Side-chain replacements in a nanobody modelled against an SLH domain-containing protein

The surface covered by the binder consists of methionine-rich helices and an adjoining N-terminal loop on an SLH domain-containing protein from Candidatus Carbobacillus altaicus. All structures and binding effects described here are computed, and none has been measured.

Target sequence: MSGTSPGFFRPNDQVTREQAAIMIARAMNLKLPATPDAARATLAKVFVDTNQMNVYALPAIAAVYKAGLMEGSPLDPNAKKTMYAFNPRASITRAEMAVILQKMMIQMKKLPKQ

Starting nanobody (VHH) sequence: QVQLQESGGGLVAAGGSLRLSCAASGNIIRFFDFGWYRQAPGKERELVASISTQGTTNYADSVKGRFTISRDNAKNTVYLAMASLKPEDTAVYYCAAFLGLFDPSGRLIGGFLDYWGQGTQVTVSS

Here is the predicted structure of the unmutated complex.
Amino acid sequence: MSGTSPGFFRPNDQVTREQAAIMIARAMNLKLPATPDAARATLAKVFVDTNQMNVYALPAIAAVYKAGLMEGSPLDPNAKKTMYAFNPRASITRAEMAVILQKMMIQMKKLPKQ
Amino acid sequence: QVQLQESGGGLVAAGGSLRLSCAASGNIIRFFDFGWYRQAPGKERELVASISTQGTTNYADSVKGRFTISRDNAKNTVYLAMASLKPEDTAVYYCAAFLGLFDPSGRLIGGFLDYWGQGTQVTVSS
């Protein structure tokens, strides 16, 4: 991160996956669960690591997952059915962001112009 | 594949006005936050103004009340209207697109997935 402005500007290696979820949900104006508790309940059906998610990030994580914009990693990639890890505190990579950007652009093309 | 191109820089007398434009490639402006940055000779690049996808604006204290950032999604263009220019505003001005992280007051505190223009020179004569 360049330290020349107050708290700005980031390298990608300083943005966590849960921070990215917040930014993406806002950029896409996604519908959020009404409460963090409702979000955690939904996410716990899929992800083993909801207790590592910051409370303020839970609604955004639930929204981006539901929208298909971010995915987790399967605990057992060879199983027919498995739980996933979201890895909320891991740094997001440029490759992951490129995939997410592509998905966002595809979904934006399907939305009515405002 | 996001490309940004600034225009509108030049030489202007102190007290004068300029309007910078940032044209974005593709149909991308509506889902990015934007910032105008500047870099004066011998100084580090600094954020001057930002505008979110929802239209929330923030300004550096040094330009507050004199500069206005705006966006025109239909034209895929972001603007910086600069008034009451001072010699201290002399710098290369850069447009940047990014996904921002904002605090509850709407201030930009981080960002990623950044794309930058090549810059446009603004020179304010005394």

Numbering is sequential along each chain, and residues belong to the binder unless assigned to the target. Each mutant is built on and compared with the parent, meaning the best design so far.

The first mutant combines Gly100→Ala and Leu101→Gly in CDR3, where the Gly100 backbone hydrogen-bonds to target Arg26 and Leu101 rests on target Met23. Set against the parent, its predicted binding is inferior. No reliable pose emerges. Crowding at 100 or lost hydrophobic contact at 101 could be responsible.

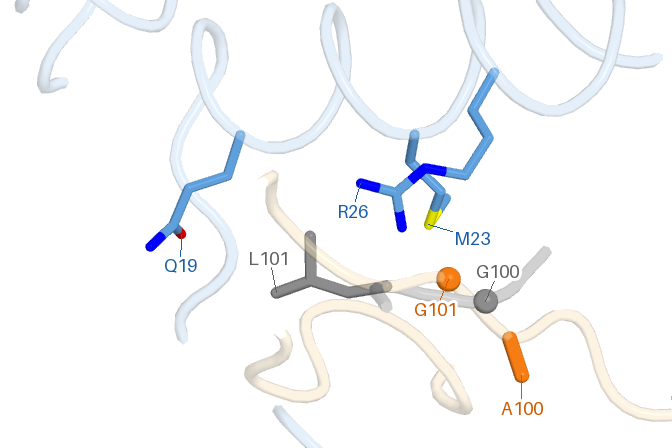
Gly100→Ala and Leu101→Gly near target Gln19, Met23 and Arg26, with old side chains gray, new ones orange and target residues blue. The close-ups each come from a single predicted structure, whose polar contacts are dashed; a bond that most other predictions lack is treated as absent in the text.

Leu113→Val shortens a CDR3 residue that touches target Met97 and Leu101 and hydrogen-bonds through its backbone to target Asn12. The model suggests that this leaves affinity lower than before. The mutant cannot be placed with confidence; in this parent, valine may be too short to reach the helix.

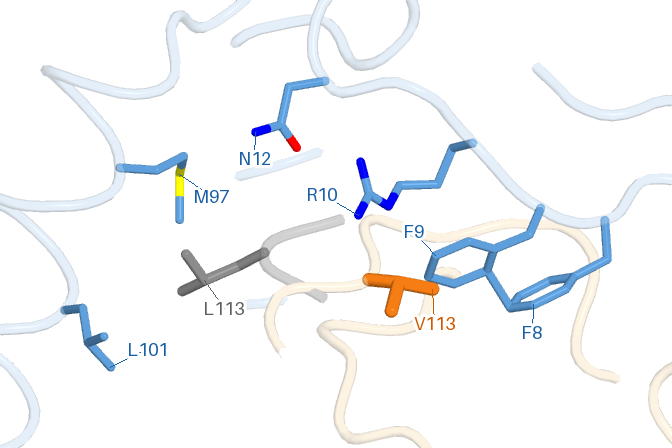
Leu113→Val overlaid on the parent's pose, near target Asn12, Met97 and Leu101.

Asp114→Leu removes a CDR3 charge lying against target Phe9. The predicted effect on binding is strongly favorable, and the mutant becomes the parent. Leu114 packs against target Leu101 in a shifted pose, where Phe32 gains target Met108 and Phe112 trades target Met23 for Arg94, while Gly100 loses its hydrogen bond. A hydrophobic side chain probably suits this greasy surface better than a carboxylate, which is costly to bury.

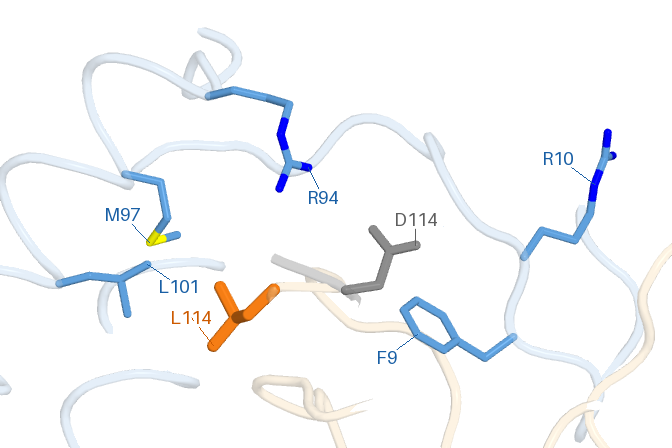
Asp114→Leu near target Phe9, Met97 and Leu101.

Arg30→Val in CDR1 is paired with Gly111→Trp in CDR3. Arg30 hydrogen-bonds to the backbone of target Pro112, and Gly111 grazes target Phe9, Val15 and Met23. The mutant is predicted to lose much affinity. Val30 only brushes target Ala27, Trp111 lies on target Ser5 and Pro6, and the displaced binder loses the contact between Phe98 and target Phe9. Either the bulky indole or the missing hydrogen bond may contribute.

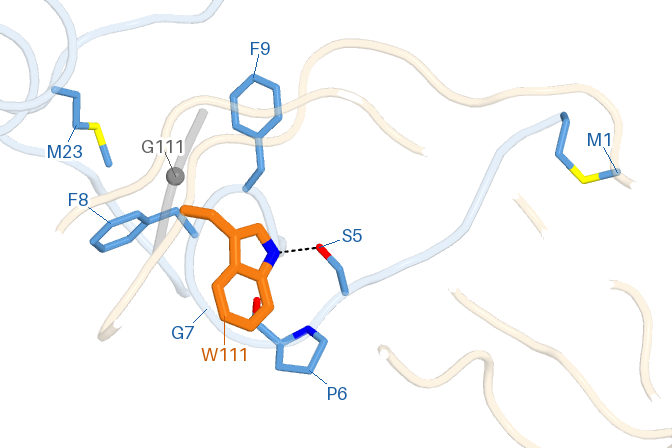
Gly111→Trp near target Ser5, Pro6 and Phe9.

Gly100→Ile adds a branched side chain where the glycine now just skims target Met23 and Arg26. In silico, affinity declines sharply relative to the parent. No dependable pose is found, suggesting that the loop needs glycine's small size or backbone freedom.

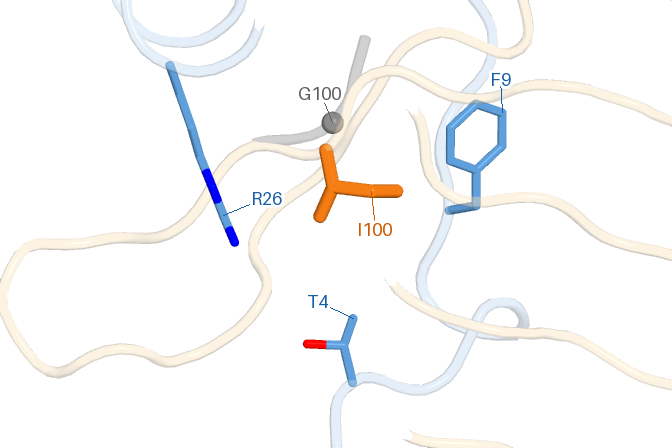
Gly100→Ile near target Phe9 and Arg26.

Thr53→Ile removes a CDR2 hydroxyl that hydrogen-bonds to target Arg26. Predicted binding stays about level, and the parent is kept. Ile53 contacts target Ala27, while Gln54 and the Gly100 backbone bond to target Arg26, perhaps offsetting the lost hydroxyl and several lost CDR1 contacts.

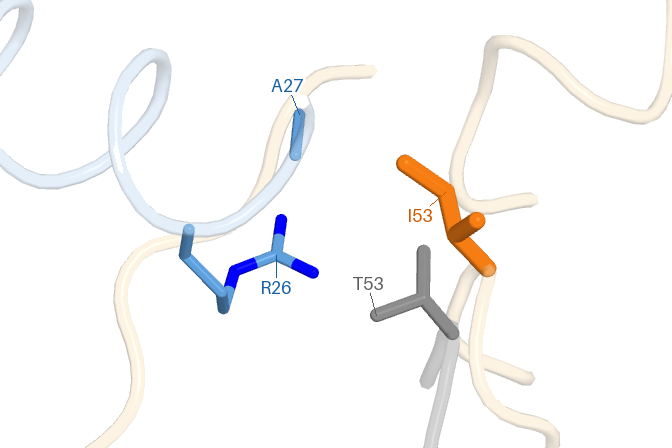
Thr53→Ile beside target Arg26 and Ala27.

Asp33→Tyr replaces the CDR1 residue that forms a salt bridge with target Arg26. Compared with the parent, the mutant is computed to bind less well. Tyr33 finds no stable partner, and the pose and neighboring CDR1 contacts shift. The ring apparently offers nothing to make up for the charge pair.

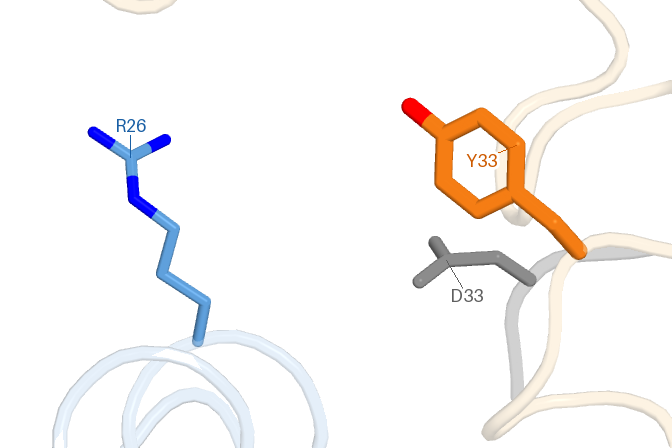
Asp33→Tyr beside target Arg26.

Arg107→Tyr alters a CDR3 residue with no persistent target contact. The model leaves affinity about where it was, and the parent stands. Tyrosine makes no lasting contact either, consistent with a position outside the interface.

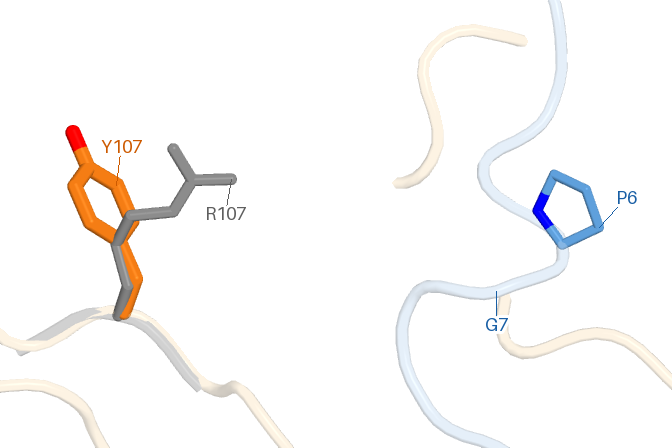
Arg107→Tyr with target Pro6 and Gly7.

Phe31→Thr and Thr53→Gln change a CDR1 ring lying on target Met108 and Leu111 and the CDR2 partner of target Arg26. Their predicted effect is favorable, and both enter the parent. Thr31 touches target Ala27 and Met108, and Gln53 hydrogen-bonds to the backbone of target Ala27. Phe32 gains target Met104 and Tyr115 gains target Leu101, although Arg30 loses its hydrogen bond. The smaller residue and longer amide may together seat the loops better, but their contributions cannot be separated.

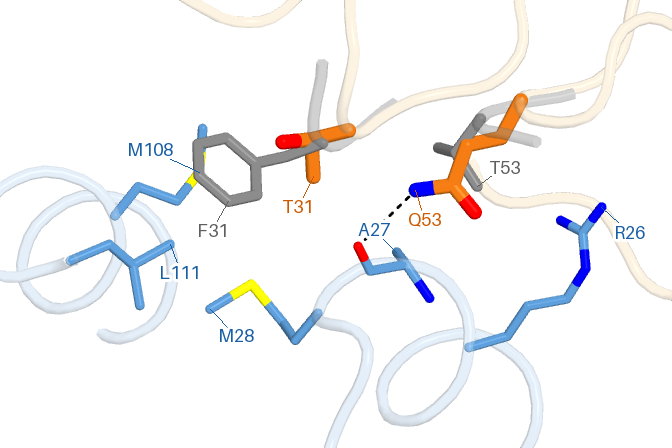
Phe31→Thr and Thr53→Gln near target Arg26, Ala27, Met108 and Leu111.

Leu99→Arg and Leu101→Ile alter two CDR3 leucines that share target Met23, the former also touching target Met97 and the latter target Gln19. The mutant is expected to lose considerable affinity. Its placement is uncertain. A charge among methionines is a plausible cause, though the change in branching at 101 may also matter.

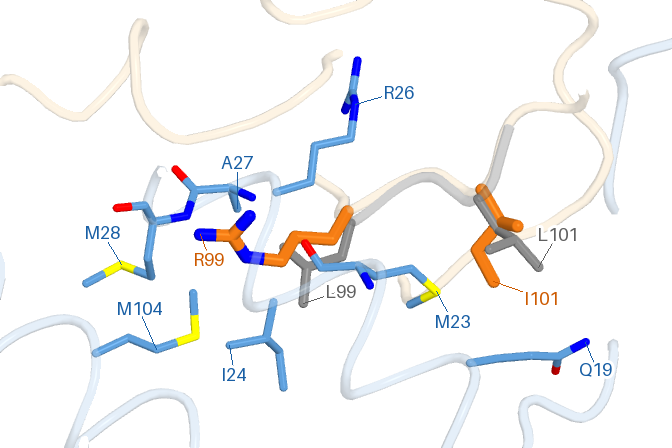
Leu99→Arg and Leu101→Ile overlaid on the parent's pose, near target Gln19, Met23 and Met104.

Gly111→Val enlarges the glycine lying lightly against target Phe9, Val15 and Met23. In silico, affinity falls far below the parent's. Val111 scarcely reaches target Val15, and in the altered pose Leu99 leaves target Met97 while Phe32 leaves target Met104. As with tryptophan, a side chain here seems to push the loop out of place.

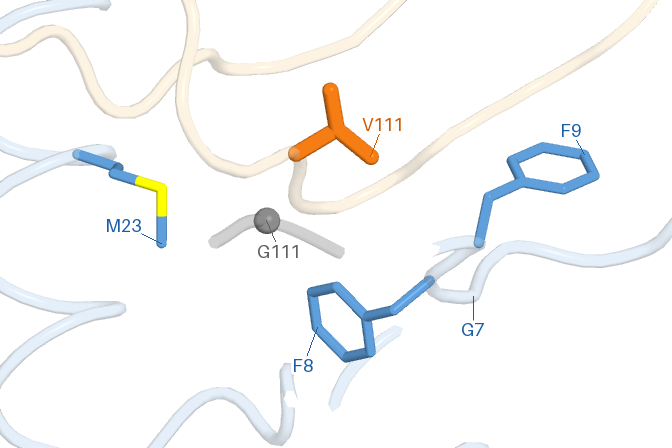
Gly111→Val near target Phe9 and Met23.

Phe102→Tyr adds a hydroxyl to the CDR3 ring resting on target Arg26. Predicted binding holds steady, so the parent is unchanged. The pose moves, but tyrosine keeps the contact, suggesting that either ring can lie against the arginine.

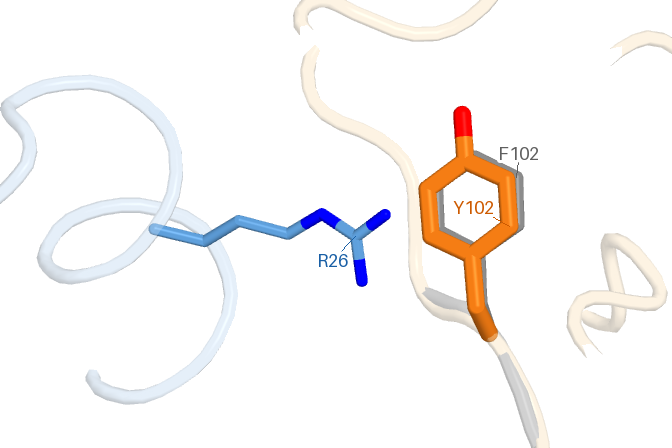
Phe102→Tyr against target Arg26.

Thr31→Leu accompanies Leu114→Asp. The threonine touches target Ala27 and Met108, and the leucine target Met97 and Leu101. Against the parent, predicted binding is far inferior. Leu31 contacts target Met104 and Met108, while Asp114 returns to target Phe9 and the shifted binder regains some starting contacts at the expense of newer ones. Losing the hydrophobic residue at 114 is the likelier cause, although Leu31 is not tested alone.

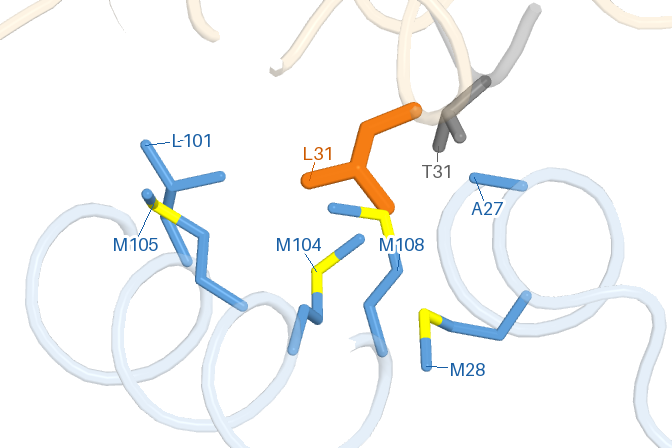
Thr31→Leu near target Ala27, Met104 and Met108.

Phe32→Arg in CDR1 and Tyr115→Ile in CDR3 remove rings that rest on target Met104 and Leu101, respectively. The model puts affinity much lower than before. Arg32 makes only glancing contact with those two target residues, Ile115 makes no steady contact, and Ile28 loses target Met105. The nonpolar helix face probably favors at least one of the rings.

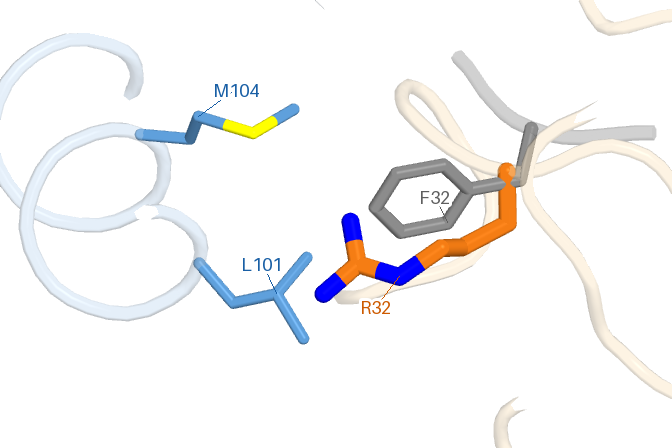
Phe32→Arg near target Leu101 and Met104.

Gly100→Asp puts a charge where the glycine grazes target Met23. The computed effect on binding is detrimental. Asp100 forms a salt bridge with target Arg10, but the pose shifts, separating Leu99 from target Met97 and Phe112 from target Ile92 and Arg94. The charge pair apparently cannot repay the disruption of giving this position a side chain.

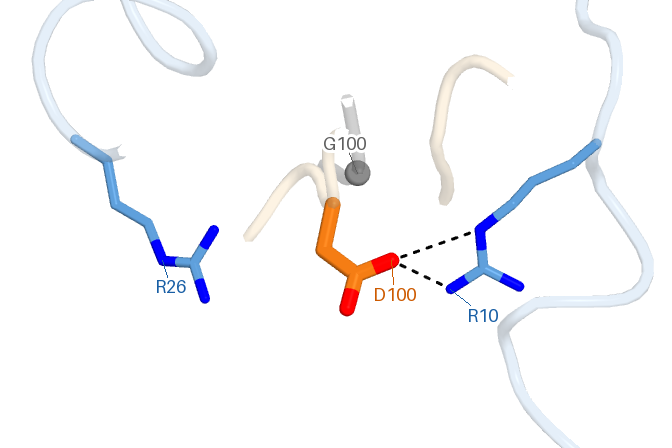
Gly100→Asp with target Arg10 and Arg26.

Leu113→Val is made in the present parent, where the leucine lies on target Phe9. The mutant is predicted to gain affinity and becomes the parent. The pose shifts, and Val113 keeps target Phe9 while pairing backbone to backbone with target Gly7. Gly111 pairs likewise with target Phe9, whose backbone also bonds to framework Tyr37. Valine favors extended backbones, which may help now that position 113 faces the target's loop, whereas the starting design used leucine's reach to touch a helix.

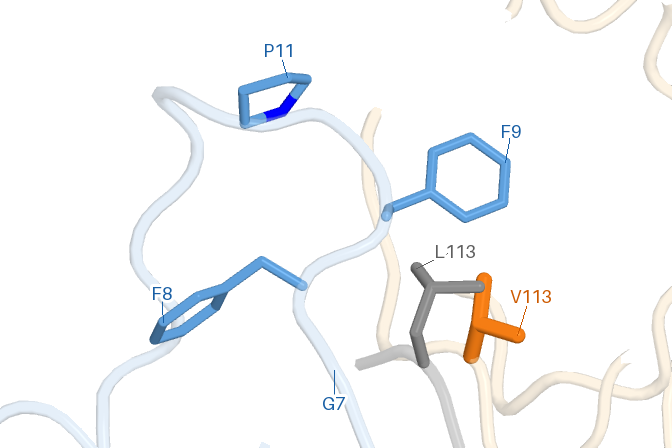
Leu113→Val near target Gly7, Phe8 and Phe9.

Leu114→Asp, on its own, replaces the leucine resting on target Leu101. In silico, affinity drops steeply relative to the parent. No trustworthy pose remains, supporting the inference that this site needs a nonpolar side chain.

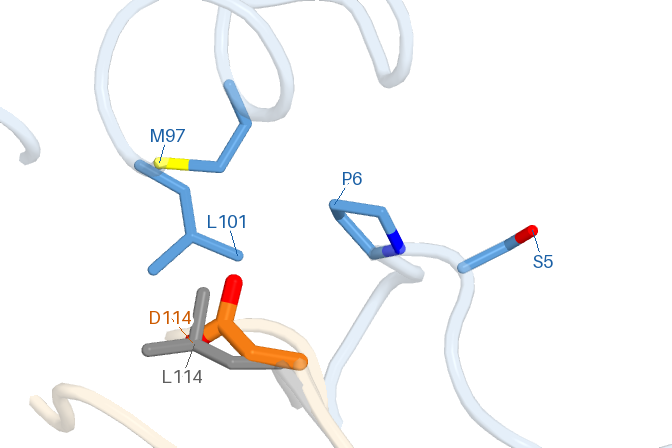
Leu114→Asp overlaid on the parent's pose, near target Met97 and Leu101.

The best design overall carries Phe31→Thr, Thr53→Gln, Leu113→Val and Asp114→Leu. It is predicted to bind far better than the starting nanobody, with a confidently modelled interface.

Final sequence: QVQLQESGGGLVAAGGSLRLSCAASGNIIRTFDFGWYRQAPGKERELVASISQQGTTNYADSVKGRFTISRDNAKNTVYLAMASLKPEDTAVYYCAAFLGLFDPSGRLIGGFVLYWGQGTQVTVSS

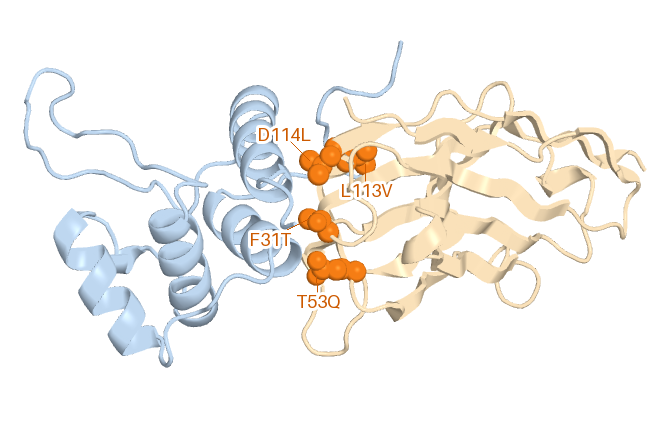
The final complex, with the target pale blue, the binder pale orange and side chains that differ from the start as orange spheres.

On this target, the predictions favor hydrophobic cover of the helices, most clearly Leu114 on target Leu101. Phe32 on target Met104 and Met105, Tyr115 on target Leu101, and Leu99 and Leu101 on target Met23 extend that cover, although they are varied only in pairs. Near target Ala27 and Arg26, the model favors Thr31 together with Gln53, accepts either phenylalanine or tyrosine at 102, and prefers aspartate to tyrosine at 33, even though the salt bridge is not among the final contacts.

Along the target's N-terminal loop, the predictions favor backbone pairing through Gly111 and Val113, with Phe112 lying between that loop and target Met97. Valine is preferred at 113 only once the other replacements are present. The changes predicted to be best avoided are side chains at 100 or 111, aspartate at 114 and, less certainly, arginine at 32 or 99, where it would face the target's methionines.